Researcher: The target is an ArsR family transcriptional regulator from Candidatus Woesearchaeota.

Target sequence: MEGSNNKRTFDELREIILRDLTQSQKTINQISSETGINWKTVENHLTFLVGKGLAREIFSSKFVRIFEATEKGQAAANGGQQDNSQFEKTGEVKIG

Starting nanobody, numbered sequentially along the chain: QVQLQESGGGLVQPGGSLRLSCAASGSIFSKNVMGWYRQVPGKERELVATITPDGITFFADSARGRFTISRGNAKNTVYLQMNNLKPEDTAVYYCWSESPSRPGGGTWGQGTQVTVSS

This is the structural model for those sequences.
């Protein structure tokens, strides 16, 4: 009953948040402002992303919480992009 | 009414130093997280440093070891001392505050330009 709309939206929001977080270390407020996603929704998705090892909370105080993407999260955020660039085709030669 | 006022930006050569100031109202200063963000045209604002009301500091990786943040309690002013400046530090620097009781309701200053170029 609860819809596929809801689940698809969750996945899309998580991807948006994770991609934003790969740019730099950020507060919840900064992520919310940059993505247009509500602060509480960002917080909830960050809890999920941390639980999946895609993000980590690198500073926590009663006043501010700061997050970064993990190496795993960086790879996941670049999934479609990474499929193309990691493996060949476009001519980027990586030795090693 | 402006509640955050930045100053101290300017042009400096690589390796140089600048000190930014952000004057705040007493209620903002005493209750809020204060800090600095910077923005390069075409990119999102980047966290540089924060200081909590009880004096705990955080520095983003790009700033650690080169920048310090401090409080002038008599003047309700937060300072960002920037040393060993590099061309990639060129940006508009924004003072910022956020109330712990109103997450997401932060206040920004107007910004001050820092340009690192020879």
């Amino acid at each position: 009953m609860e819809g596929s709309n809801n689940k698809r939206t969750f996945d899309e929001l998580r991807e948006i948040i994770l991609r934003d977080l790969t740019q730099s270390q950020k507060t919840i407020n900064q992520i919310s402002s940059e993505t247009g996603i509500n602060w509480k929704t960002v917080e909830n998705h960050l809890t999920f992303l941390v639980g999946k090892g895609l993000a980590r909370e690198i500073f926590s105080s009663k006043f501010v919480r700061i997050f970064e993407a993990t190496e795993k999260g960086q790879a996941a955020a670049n999934g479609g992009q990474q499929d193309n660039s990691q493996f060949e085709k476009t001519g980027e030669v990586k030795i090693g | 009414q402006v509640q955050l006022q930045e100053s101290g930006g300017g042009l400096v050569q690589p390796g140089g130093s600048l000190r930014l100031s952000c004057a705040a109202s007493g209620s903002i200063f005493s209750k809020n997280v204060m800090g600095w963000y910077r923005q390069v045209p075409g990119k999102e604002r980047e966290l540089v440093a924060t200081i909590t009301p009880d004096g705990i500091t955080f520095f983003a990786d790009s700033a650690r070891g080169r920048f310090t943040i401090s409080r002038g309690n008599a003047k309700n002013t937060v300072y960002l001392q920037m040393n060993n400046l590099k061309p990639e530090d060129t940006a508009v620097y924004y003072c910022w505050s956020e109330s712990p009781s109103r997450p997401g309701g932060g206040t920004w200053g107007q910004g001050t330009q820092v340009t690192v170029s020879s």

Modeller: Every structure here is computed, so each effect on binding is a prediction rather than a measurement.

Researcher: The first trial is P53→L/F58→M/E98→R. In the binder's CDR2, P53 rests on target F63, and F58 on target I58, F59 and I66. In CDR3, E98 touches target N29. What happens?

Modeller: The variant ranks worse than its parent, the starting design, and has no reliable pose. Losing an aromatic ring or reversing a charge could each be responsible.

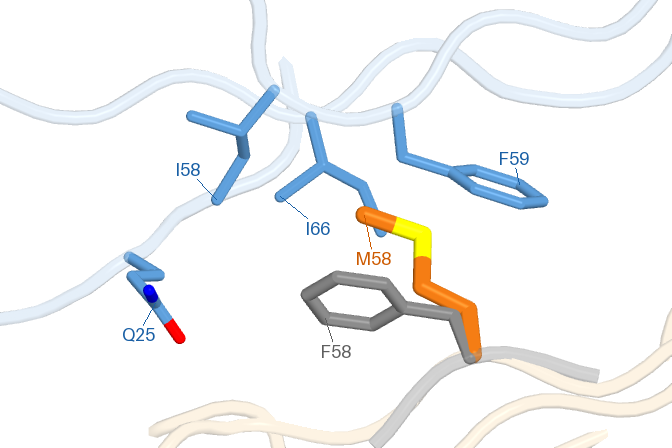
F58→M overlaid on the parent's pose near target I58, F59 and I66, with the old side chain gray, the new one orange and target residues blue. The close-ups each come from a single predicted structure, whose polar contacts are dashed; some don't hold up in repeat predictions, and the text doesn't count them.

Researcher: What about V33→T/F58→L? V33, in CDR1, lies against target F63 and V64.

Modeller: The predicted effect is negative, and the binder's placement becomes uncertain. Threonine brings a hydroxyl to a nonpolar spot, while leucine may cover less of the target's hydrophobic strands than phenylalanine does.

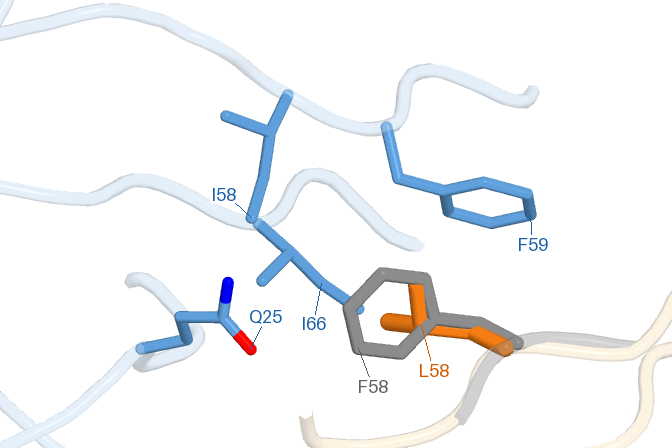
F58→L overlaid on the parent's pose near target I58, F59 and I66.

Researcher: P100→T/G104→E alters CDR3, where P100 contacts target F63 and G104 grazes target N29 and W39.

Modeller: It ranks about level, so the parent stays. T100 still meets F63, and E104 finds no lasting partner. Proline seems dispensable for that contact.

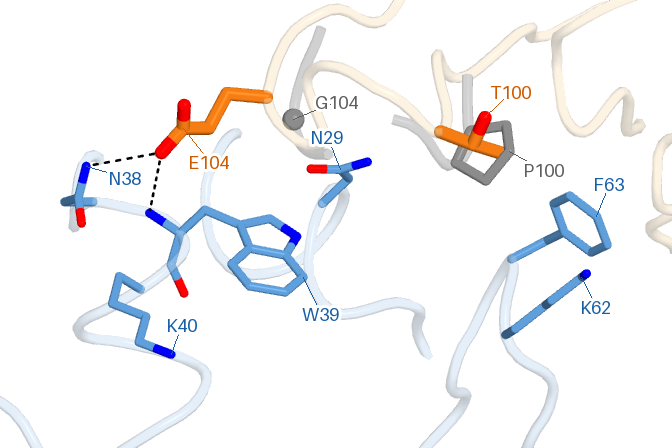
P100→T/G104→E near target N29, W39 and F63.

Researcher: And F58→Y/S99→D/G106→Y? F58 sits on the target's strands, while S99 and G106 in CDR3 make no stable contact.

Modeller: That combination is computed to be unfavorable. With no dependable pose, I can't separate the added hydroxyl at 58 from possible changes in CDR3's shape.

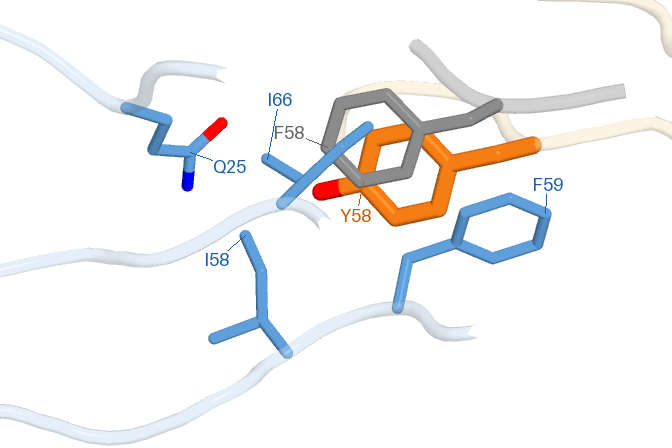
F58→Y near target I58, F59 and I66.

Researcher: T52→D/P53→W replaces two CDR2 residues that both lean on target F63.

Modeller: The predicted effect is neutral, and neither is kept. Both still touch F63, binder K31 joins them, and D52 hydrogen-bonds to target S61. The cost of shedding water from aspartate may offset these gains.

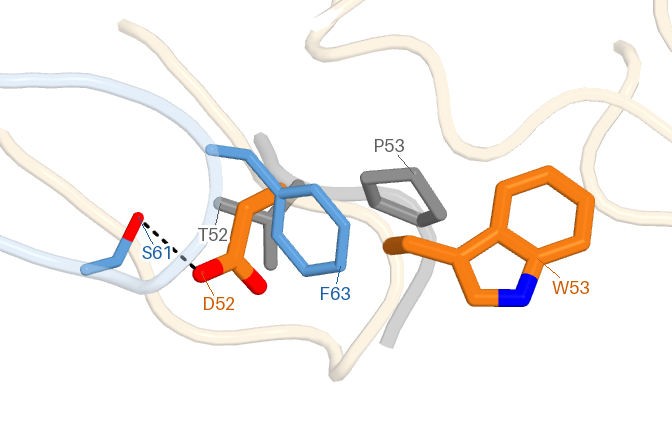
T52→D/P53→W near target S61 and F63.

Researcher: How does F58→L/W96→Y/G106→E fare? Of these, only F58 steadily touches the target; the other two are in CDR3.

Modeller: It scores below the parent, without a well-defined complex. Leucine at 58 has now appeared in two losing variants, which hints that the ring matters, though neither isolates it.

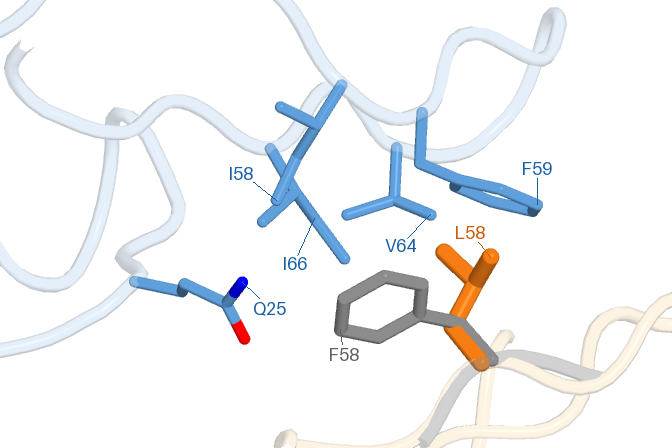
F58→L overlaid on the parent's pose near target I58, F59, V64 and I66.

Researcher: V33→L/P53→I/F58→I puts branched aliphatic side chains at positions facing target F63, V64 and the patch around F59.

Modeller: The set is predicted to diminish binding, and no convincing pose emerges. All three remain hydrophobic, so shape probably counts too.

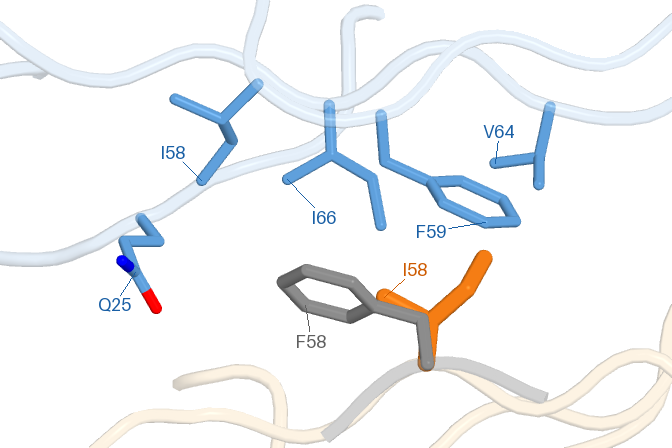
F58→I overlaid on the parent's pose near target I58, F59, V64 and I66.

Researcher: Take P53→S/G104→T, changing the proline on target F63 and the glycine skimming target N29 and W39.

Modeller: This pair ranks worse, with the docking unresolved. Proline restricts a backbone and glycine frees it, so either replacement might disturb its loop.

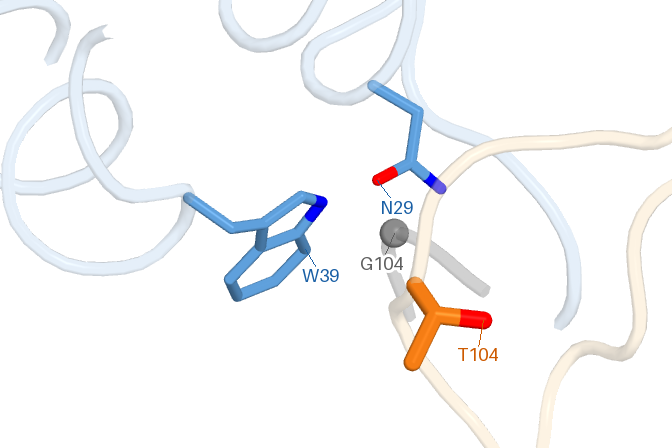
G104→T near target N29 and W39.

Researcher: T52→A/P53→K returns to the two neighbors on target F63.

Modeller: The ranking is essentially unchanged, and the parent stands. Both maintain the contact, lysine presumably through its methylene groups. This spot apparently accepts quite different side chains, at least in some pairings.

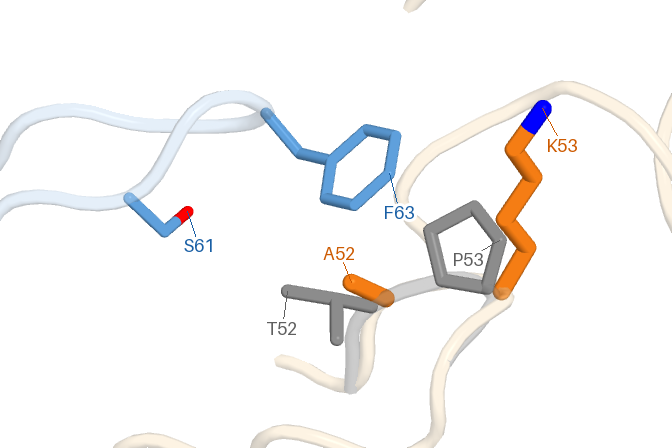
T52→A/P53→K near target S61 and F63.

Researcher: What of K31→Y/P53→V? K31, in CDR1, only brushes target F63, where P53 rests.

Modeller: Here the predicted effect is negative. Tyrosine could in principle stack on F63, but the model settles on no pose, leaving the cause open.

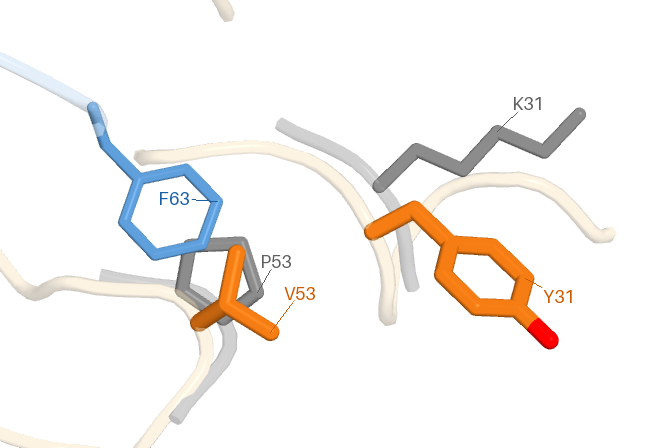
K31→Y/P53→V overlaid on the parent's pose near target F63.

Researcher: E98→M/P100→T changes the CDR3 residues touching target N29 and F63, respectively.

Modeller: It falls below the parent in the ranking and can't be placed reliably. T100 was tolerated earlier, so suspicion falls on methionine, which lacks glutamate's ability to form good hydrogen bonds with asparagine.

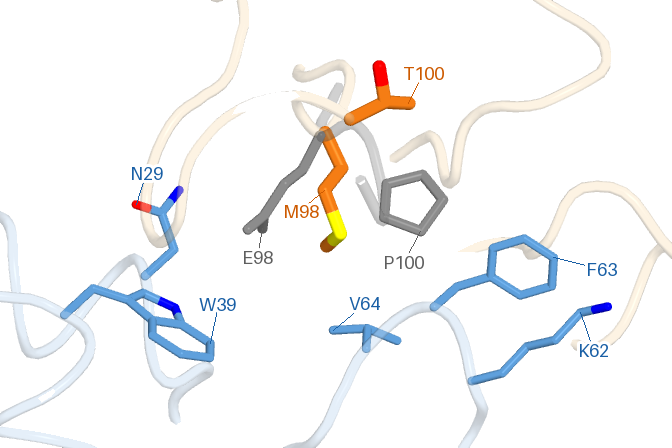
E98→M/P100→T overlaid on the parent's pose near target N29, W39 and F63.

Researcher: Next is P53→A/G104→Y, again at the contact with target F63 and the fringe of target N29 and W39.

Modeller: The pair is computed to be unfavorable, and its binding geometry is unclear. A large ring replacing glycine might crowd CDR3, but alanine's part is unknown.

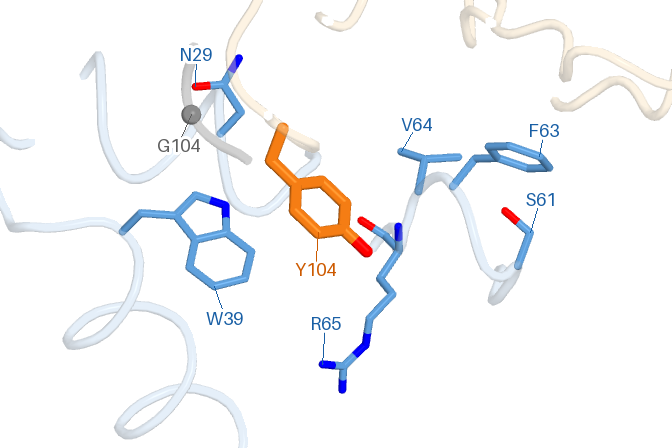
P53→A/G104→Y is overlaid on the parent's pose, showing tyrosine near target N29, W39 and F63.

Researcher: In F58→S/P103→V, the old residues cover target I58, F59 and I66 and, from CDR3, the target's helical W39.

Modeller: Binding is predicted to diminish, with no trustworthy pose. Serine is small and polar, so it likely leaves the hydrophobic patch uncovered; valine may contribute too.

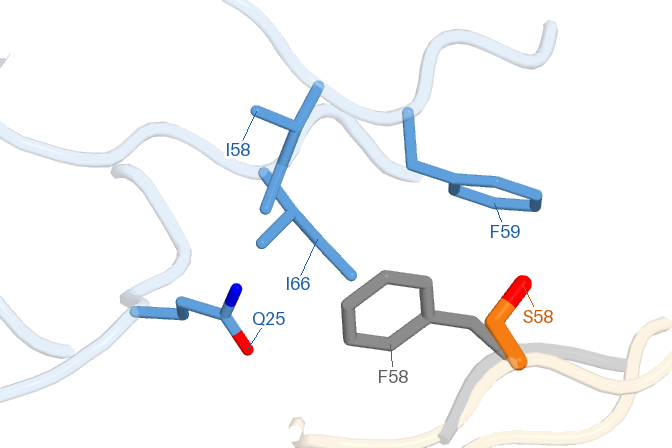
F58→S overlaid on the parent's pose near target I58, F59 and I66.

Researcher: And P53→L/G104→N, at the proline beside target F63 and the glycine near target N29?

Modeller: It ranks worse. The complex is too uncertain for contacts to explain why, and the starting design remains the parent.

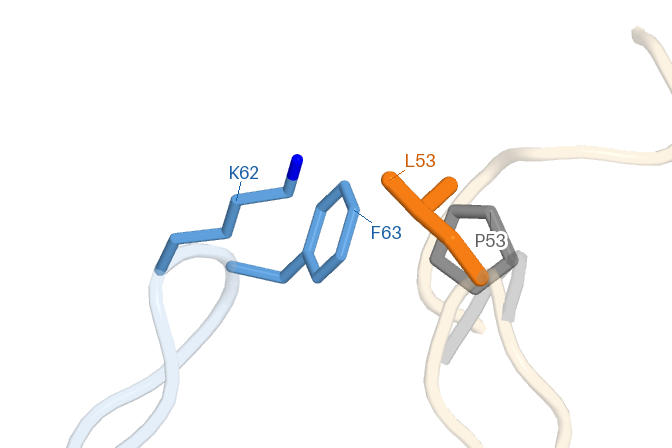
P53→L overlaid on the parent's pose near target K62 and F63.

Researcher: Consider I56→T/F58→Y/G104→S. In CDR2, I56 touches target F59 and F58 spans target I58, F59 and I66, while G104 barely reaches the target.

Modeller: The predicted effect is strongly positive, and this becomes the parent. T56 keeps F59, Y58 keeps I58 and F59, and S104 gains a backbone hydrogen bond with N29.

The pose shifts as well. Binder T50 now meets target I66, L47 meets Q25, and W96 meets Q30. Framework E44 no longer sits close to the like-charged target E34, although binder R45 and D61 lose backbone hydrogen bonds to Q30 and Q25. The new seating may explain the gain, but no single replacement can take the credit, and Y58 also appeared in a losing variant.

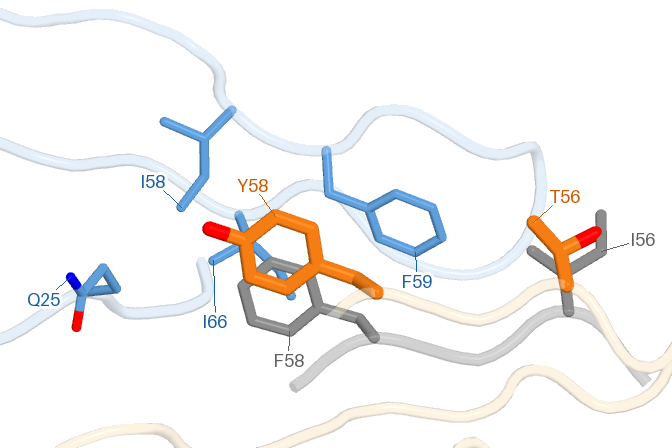
I56→T/F58→Y near target Q25, I58, F59 and I66.

Researcher: From that parent, what does V33→F/Y58→F/S99→Y do? V33 contacts target F63 and V64, Y58 contacts I58 and F59, and S99 grazes N29.

Modeller: It scores far below the parent. F33 touches T27 and V64 but no longer F63, while F58 and Y99 touch what their predecessors did. Binder L47 and T50 lose target I66, and W96 loses T27. The bulk at 33 may pry the surfaces apart, though the missing hydroxyl at 58 could also matter.

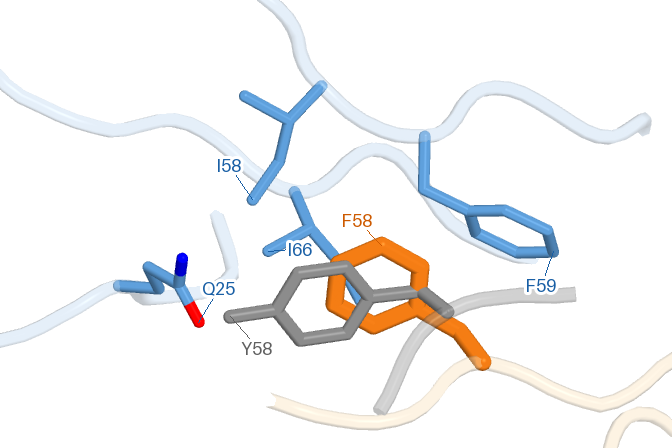
Y58→F near target Q25, I58, F59 and I66.

Researcher: Now T56→I/E98→Q. T56 lies on target F59, and in this parent E98 hydrogen-bonds to target T27 and N29.

Modeller: This is computed to be highly unfavorable, and the pose is no longer reliable. Glutamine's neutral amide may not sustain the carboxylate's two bonds, or isoleucine may fit the shifted interface poorly.

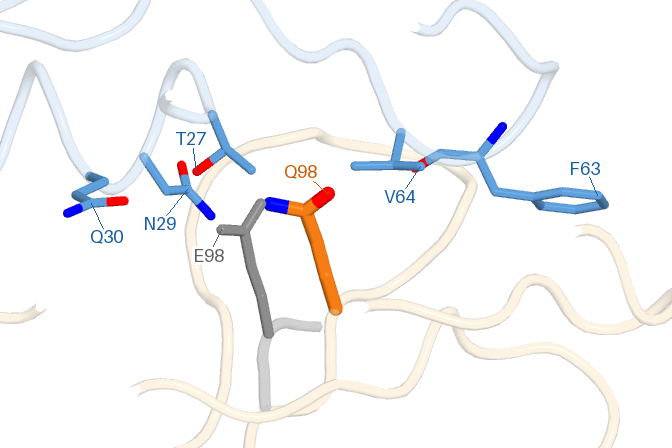
E98→Q near target T27, N29 and Q30.

Researcher: What about S104→L/G105→S in CDR3? S104 has its backbone hydrogen bond with target N29, and G105 lightly touches target N29 and S33.

Modeller: The variant ranks worse. The bond disappears, L104 only skims N29 and S32, and S105 has no persistent contact. Larger side chains probably move this stretch away from the target's polar helix.

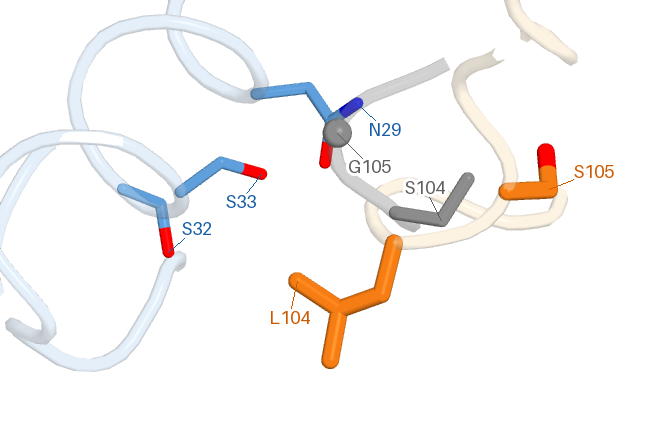
S104→L/G105→S near target N29, S32 and S33.

Researcher: S99→D/P103→K also changes CDR3, where S99 just reaches target N29 and P103 rests on target W39.

Modeller: The pair is predicted to boost binding, and both are carried forward. D99 still barely meets N29, and K103 stays on W39, so the contacts alone don't explain the gain. Lysine can lay its chain along an indole ring and add a cation–π attraction, which is one possibility.

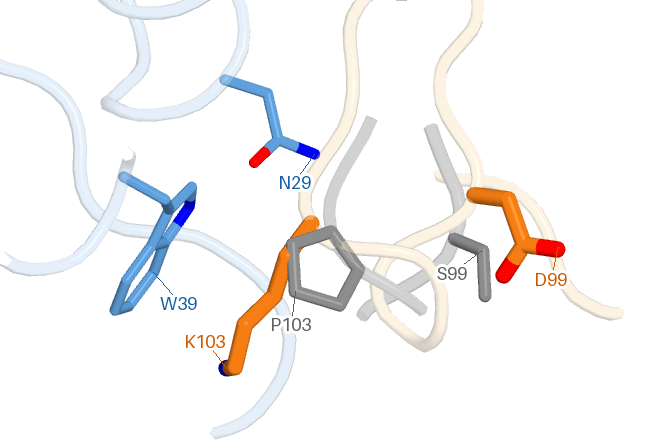
S99→D/P103→K near target N29 and W39.

Researcher: Which design is best overall?

Modeller: That one, carrying I56→T/F58→Y/S99→D/P103→K/G104→S. It ranks far better than the start, with moderate confidence in its predicted interface.

Final sequence: QVQLQESGGGLVQPGGSLRLSCAASGSIFSKNVMGWYRQVPGKERELVATITPDGTTYFADSARGRFTISRGNAKNTVYLQMNNLKPEDTAVYYCWSEDPSRKSGGTWGQGTQVTVSS

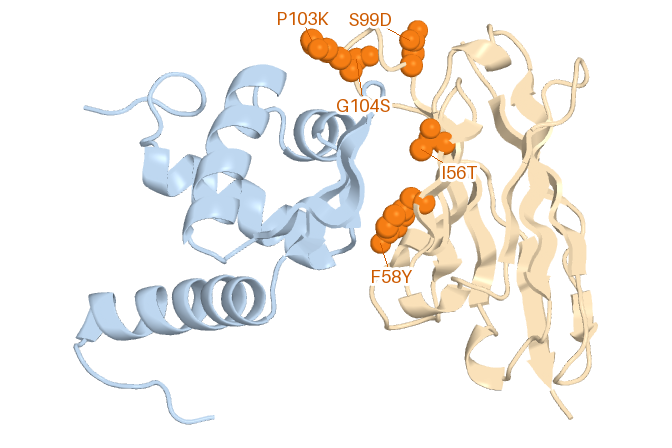
The final complex, with the target pale blue, the binder pale orange and side chains that differ from the start as orange spheres.

Researcher: So what does this target want from a binder?

Modeller: The predictions favor covering its hydrophobic strands and loop while satisfying the polar residues nearby. On the hydrophobic side, they favor an aromatic at binder 58 against target I58 and F59, best seen as tyrosine alongside T56 and S104. Binder L47 and T50 cover I66. Target F63 is surrounded by binder V33, T52, P53, D54 and P100, of which 52, 53 and 100 tolerate some replacements.

On the polar side, they favor a carboxylate at 98 for target T27 and N29, and a small serine at 104 with its backbone bond to N29. Lysine at 103, introduced with D99, lies on W39. In the framework, binder Y37, R45 and L47 hydrogen-bond with the target's Q23, Q25 and Q30.

The predictions argue against nonaromatic residues at 58, replacing E98 or V33, and leucine or tyrosine at 104. Each of those came with other replacements, so the warnings are inferences from combinations.